# Mutations of a helical minibinder against a probable dihydroxyacetone kinase regulator

A cysteine lies among the hydrophobic helical residues of this binding site, with charged side chains and polar loops around them. The target is a probable dihydroxyacetone kinase regulator from Eubacteriales, possibly a single domain of it. All structures and effects on binding below are a model's estimates, presumably reasonable but never measured.

Target: MYHIKSDKRSQTSAKLICDAMLRCLDEKPFSEITIVDLQKESTVGRSTFYRLFDRTEDVLEYLYEQRIQEIYNGYHLLSEDKRPSFTLYILNDLYANSSVLEVLIRNNLIRPMQKVHNKYIPVYIREELGNDNFLSITEDYACSLFSSLVAGIISVWIHHDKRETPTELYHLLRTYLHTLARIS

Starting binder: SLKEERHEDMIDIAYFLIIVINIALNMAMAMAEKAGDDEGYKKYAERKEYVKKLRKKVPDPKVVKELVIIKNKLNANVEKRFAEEKAAN

In silico complex, binder last:
């Protein structure tokens, strides 16, 4: 798991490591990328790497979270009367640029992807509902199940080479939610 | 249009709330059955039927507000019952 503090030095080092990861991914598969490769490419030392990350998979998790955070922040910079569907907004953005997500899915790194989704889904729901009591056991189950559903749908989509449009995925997700609500 | 898309988000939120409520109701009914609490079981079963009626009225904004109230009250009831079972042991 990554553990990056908000200070400038930590953020700069994390960016150097992330840029190095992206460059390494242009040259070889993720399974062949080592911490040594990242050290050479980023010029960040071993002790600095371990201060921020535990392993190479954590760099991918951080990259994906940064991507989702940028999308989320961009959505909220829109004035409220100009905001489209949040779900459709994210799907359209991922449709345009899914490179890190593709690496995660094609390397069976489902857990890092789910960790990012588990962090943001409750935040979105609390904002829409205007409350912060999402700590109940039933809400934890529901968020976990929804995160798994989203991860499963996105995984299939990537394996289809994004054949389905964001609108088609959005309608599929809603159909599953409606069915679950009806039979539950 | 953007209004239609935001309306669809409220539909998605309503469906999510119904799923949360039904999970809580199913747990509460199972706990009541285990405890031999026939009155509690009947109350939760009636509430489950009421939630089905609310689902048919989605996407009325008033329904979403009512679902939030039901969710919060039910979460408190489930937490209370877990505490009672722990204390009974």

Helix 1 of the 89-residue binder lay across the site, placing F16 against that cysteine, the target's C143, while helix 3 met the target around S136 and E139. Every mutation was in the binder, and each mutant was built from and compared with the incumbent, the best design up to that point.

## R6F

R6F made no appreciable difference to predicted binding, and the starting design remained the incumbent. In helix 1, the arginine had formed a salt bridge and a backbone hydrogen bond with the target's E80 and touched R83. Phenylalanine made no lasting contact, so those interactions seemed dispensable.

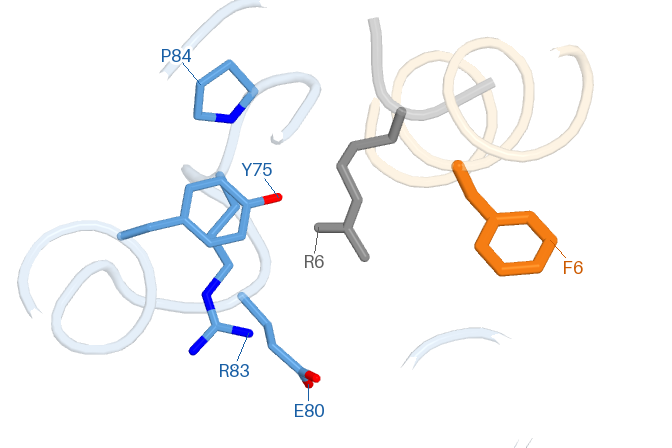
R6F near the target's E80 and R83, with the old side chain gray, the new one orange and target residues blue. Only one of the repeated predictions is pictured each time, with dashes for its possible hydrogen bonds; the text goes by what most predictions agree on, which may be fewer bonds.

## E8L+P59E

E8L+P59E was a predicted gain and became the incumbent. Leucine in helix 1 gave up a salt bridge with the target's R174 and only grazed that residue and Y170. Loop position 59 stayed clear of the target. The contacts did not explain the gain, although leucine's helix-forming tendency may have contributed.

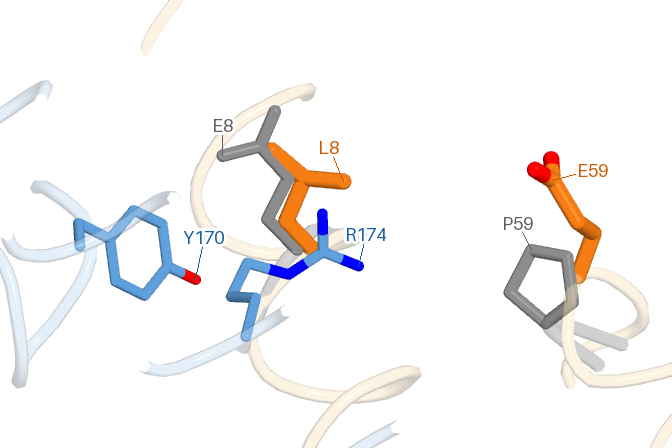
E8L+P59E, with the target's Y170 and R174.

## K56G

The calculation favored K56G, which was carried forward. Neither residue at this helix 2 position engaged the target. Elsewhere, the binder's L8 settled against the target's R174 and its I13 against Y124, suggesting an indirect effect on how helix 1 was seated.

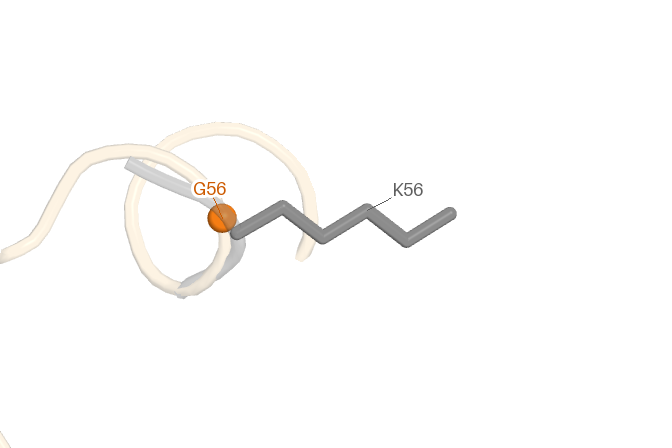
K56G, with no target residue close enough to be drawn.

## N77F+F82L

N77F+F82L scored above the incumbent and replaced it. In helix 3, position 77 remained away from the target, and L82 rested on the target's I137 as phenylalanine had. The binder's N75 gained a hydrogen bond to the target's E139, a possible source of the gain that could not be assigned to either mutation.

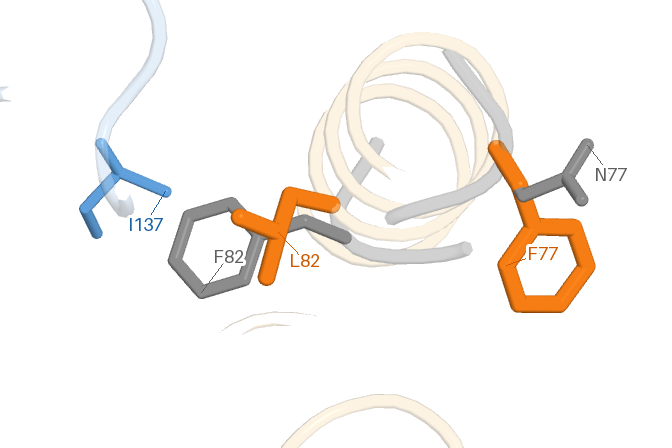
N77F+F82L, with the target's I137.

## L2A+V68G

L2A+V68G brought a large predicted loss. At the start of helix 1, alanine still reached the target's K82 but no longer R83 or P84. In helix 3, glycine lost valine's contact with the target's L129. Both mutations removed nonpolar surface, and glycine may also have loosened the helix.

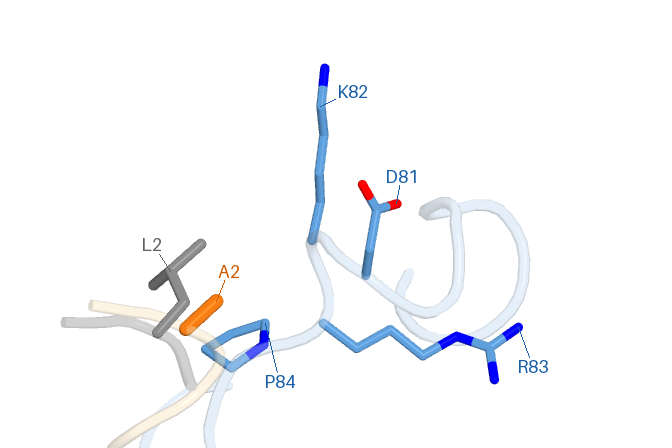
L2A, with the target's K82, R83 and P84.

## L2Y+K71V

L2Y+K71V was predicted to weaken binding greatly. Tyrosine retained leucine's contacts with the target's K82, R83 and P84, whereas valine in helix 3 abolished lysine's salt bridges to the target's D132 and E139. Leaving that acidic patch unpartnered was the likelier cause, though K71V was never tested alone.

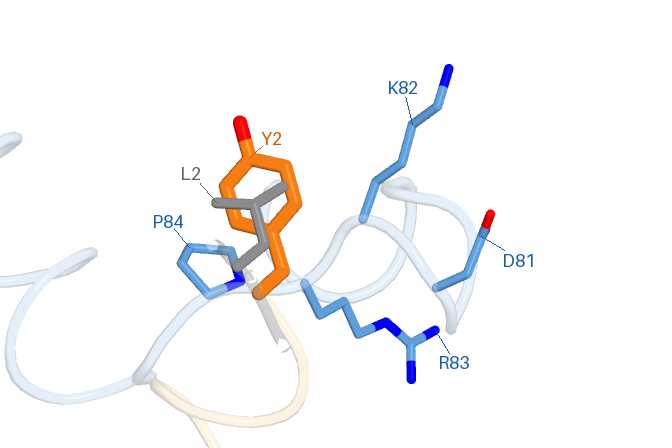
L2Y, with the target's K82, R83 and P84.

## L8E+V78L

The calculation disfavored L8E+V78L. Glutamate restored the salt bridge with the target's R174, while position 78 in helix 3 went from brushing the target's I137 to brushing T138. Leucine had now outperformed glutamate at position 8 in both comparisons, but always alongside another mutation.

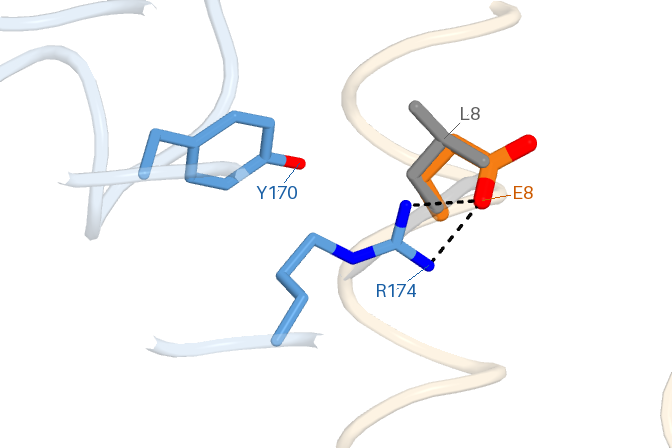
L8E, with the target's Y170 and R174.

## N75Q

N75Q scored below the incumbent. In helix 3, asparagine had hydrogen-bonded to the target's S136, T138 and E139, and glutamine kept only the bond to S136. The extra methylene probably carried the amide out of register with this polar cluster.

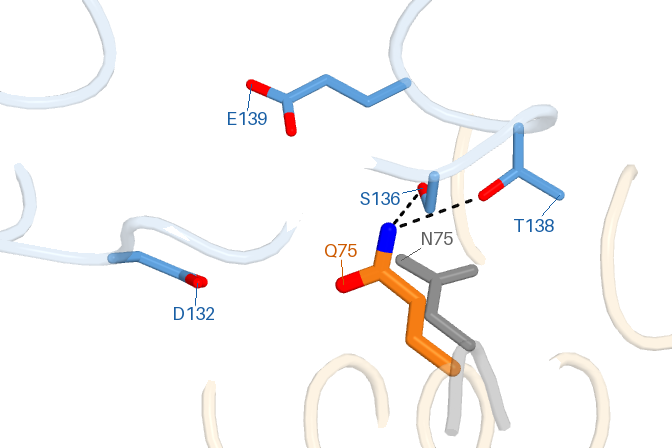
N75Q, with the target's S136, T138 and E139.

## D9F+M10H

D9F+M10H was expected to hurt binding severely. Aspartate in helix 1 had hydrogen-bonded to the target's S85, Y124 and the backbone of F86. Phenylalanine lay against S85, Y124 and E128 but could not replace those bonds, a plausible cause of the loss. Histidine gave up only methionine's faint contact with the target's E128.

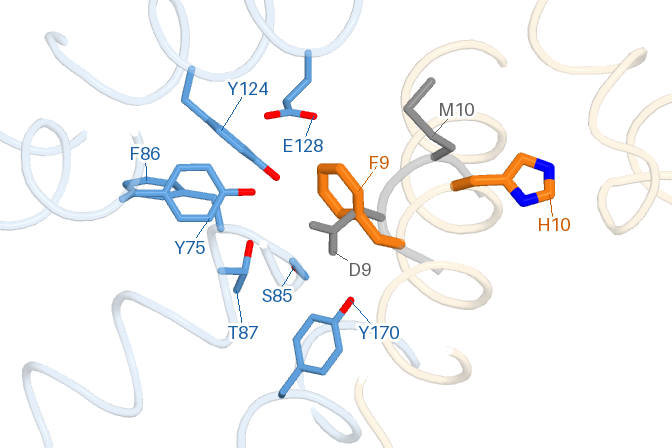
D9F+M10H, with the target's S85, F86, Y124 and E128.

## R55M+N75S

R55M+N75S fell far below the incumbent in the calculation. Methionine in helix 2 extended arginine's contact with the target's R182 to H178 and A181. Serine lost the hydrogen bonds to the target's S136, T138 and E139 and merely skimmed F134. It was probably too short, as glutamine had been too long.

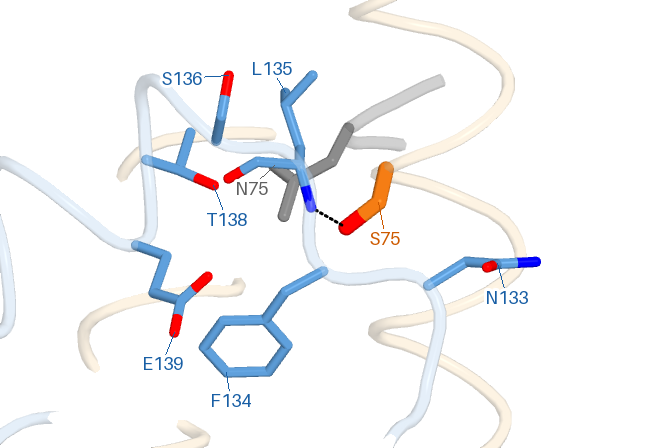
N75S, with the target's F134, S136, T138 and E139.

## D12T+R55I

D12T+R55I scored about level with the incumbent, which was retained. In helix 1, threonine traded aspartate's salt bridge with the target's R174 and hydrogen bond to H178 for a hydrogen bond to Y170. Isoleucine rested against the target's A181 and R182. Either both positions tolerated the change or the effects cancelled.

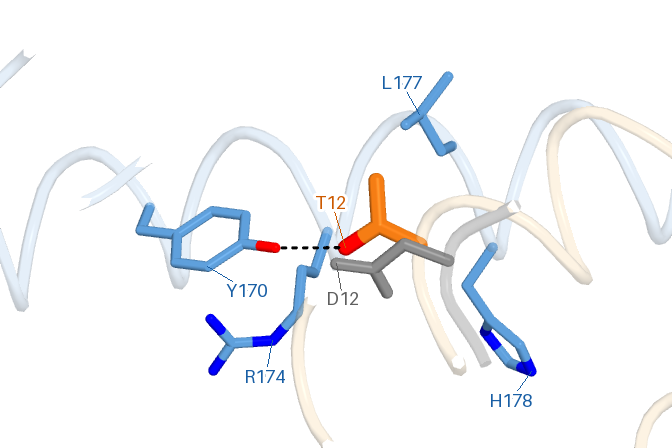
D12T, with the target's Y170, R174 and H178.

## N72Y+E79Q

The calculation strongly disfavored N72Y+E79Q, both in helix 3. Tyrosine leaned on the target's F134, where asparagine had only grazed D132. Glutamine lost glutamate's hydrogen bond to the backbone of the target's I137, perhaps because a neutral amide accepts such bonds less well than a carboxylate. The ring's bulk could also have contributed.

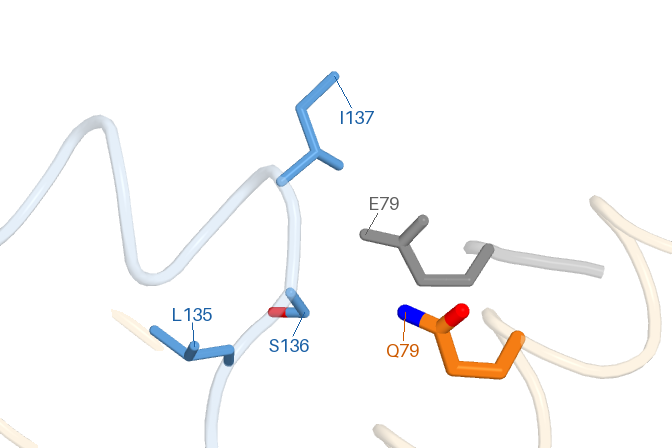
E79Q, with the target's L135, S136 and I137.

## D9E+N22H

D9E+N22H was a large predicted loss. Glutamate kept the hydrogen bond to the target's Y124, lost those to S85 and F86, and approached the like charge of E128. As with D9F, this suggested that the pocket suited a short carboxylate. However, histidine further along helix 1 also lost asparagine's hydrogen bond to the target's S184.

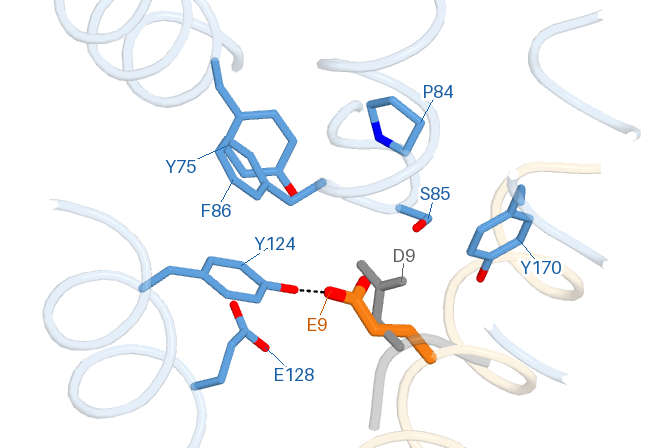
D9E, with the target's S85, F86, Y124 and E128.

## N75L

N75L was predicted to weaken binding sharply. Leucine, close to asparagine in size, still touched the target's S136, T138 and E139 but could not hydrogen-bond to them. Together with N75Q, this single mutation implied that both polarity and length mattered here.

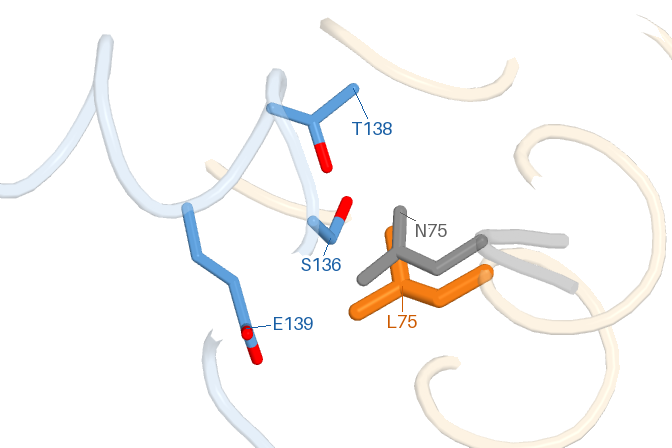
N75L, with the target's S136, T138 and E139.

## E5Q+I13T

E5Q+I13T, both in helix 1, was expected to hurt. Glutamine preserved glutamate's contacts with the target's P84 and S85, including the backbone hydrogen bond. Threonine scarcely reached the target's E128 and L129, against which isoleucine had nestled, and lost Y124. The smaller, more polar residue at position 13 was thus the likelier cause.

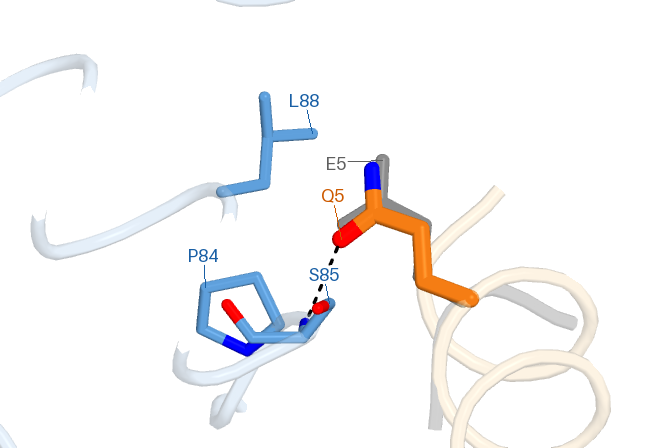
E5Q, with the target's P84, S85 and L88.

## L2I+A24V

L2I+A24V scored far below the incumbent. Isoleucine kept the contacts with the target's K82, R83 and P84. Valine pressed against the target's T138, which alanine had only skimmed, and the binder's neighboring I23 lost contact with T138 and A142. The added bulk may have displaced this end of helix 1.

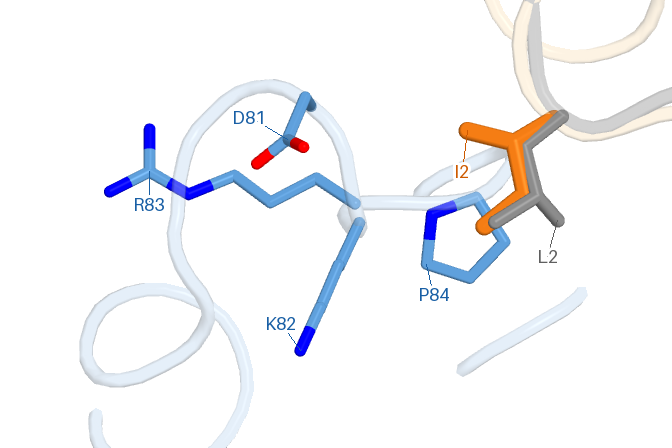
L2I, with the target's K82, R83 and P84.

## I13H+R55Y

I13H+R55Y gave a predicted loss. Histidine lost isoleucine's contact with the target's L129 and hydrogen-bonded to Y124, while the binder's D9 lost its own bond to that tyrosine. Y55 stayed against the target's R182. As with I13T, a polar residue seemed a poor substitute for isoleucine.

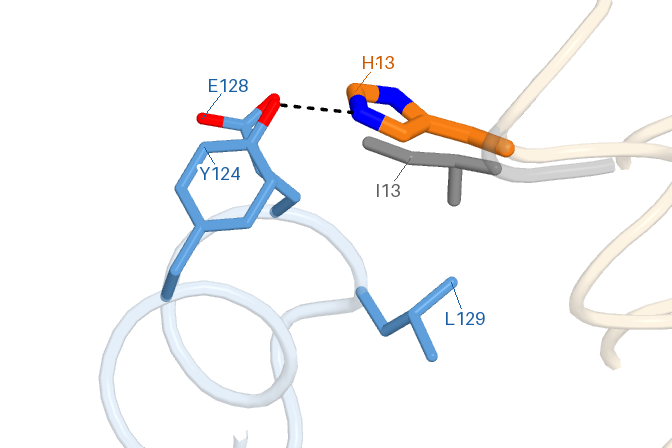
I13H, with the target's Y124, E128 and L129.

## The final design

The best design carried E8L+K56G+P59E+N77F+F82L. It scored far above the start, and its interface was predicted with confidence.

Final binder: SLKEERHLDMIDIAYFLIIVINIALNMAMAMAEKAGDDEGYKKYAERKEYVKKLRGKVEDPKVVKELVIIKNKLNAFVEKRLAEEKAAN

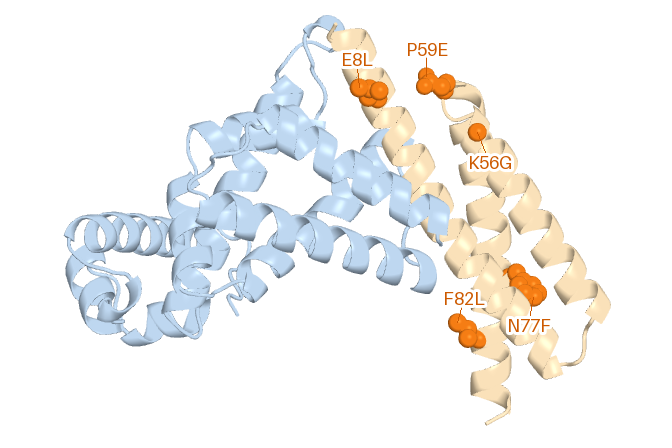
The final complex, with the target pale blue, the binder pale orange and side chains that differ from the start as orange spheres.

## What the target asks of a binder

The predictions favored a hydrophobic face on helix 1 flanked by closely fitted polar residues. The binder's F16 lay against the target's I125, F134, A142, C143 and L177, supported by Y15, L17, I19, V20 and I23, although none of these binder residues was mutated.

The clearest preference was for asparagine at binder position 75, bonding to the target's S136, T138 and E139. Paired mutations pointed less firmly to aspartate at 9 for the target's S85, F86 and Y124, lysine at 71 for D132 and E139, and glutamate at 79 for the I137 backbone. They also favored leucine at 8 and branched nonpolar residues at 13 and 68 beside the target's L129.

The calculation argued against lengthening the polar side chains at binder positions 9 and 75 or making them hydrophobic, and more tentatively against polarity at 13 and bulk at 24. Salt bridges from positions 6 and 8 appeared unnecessary.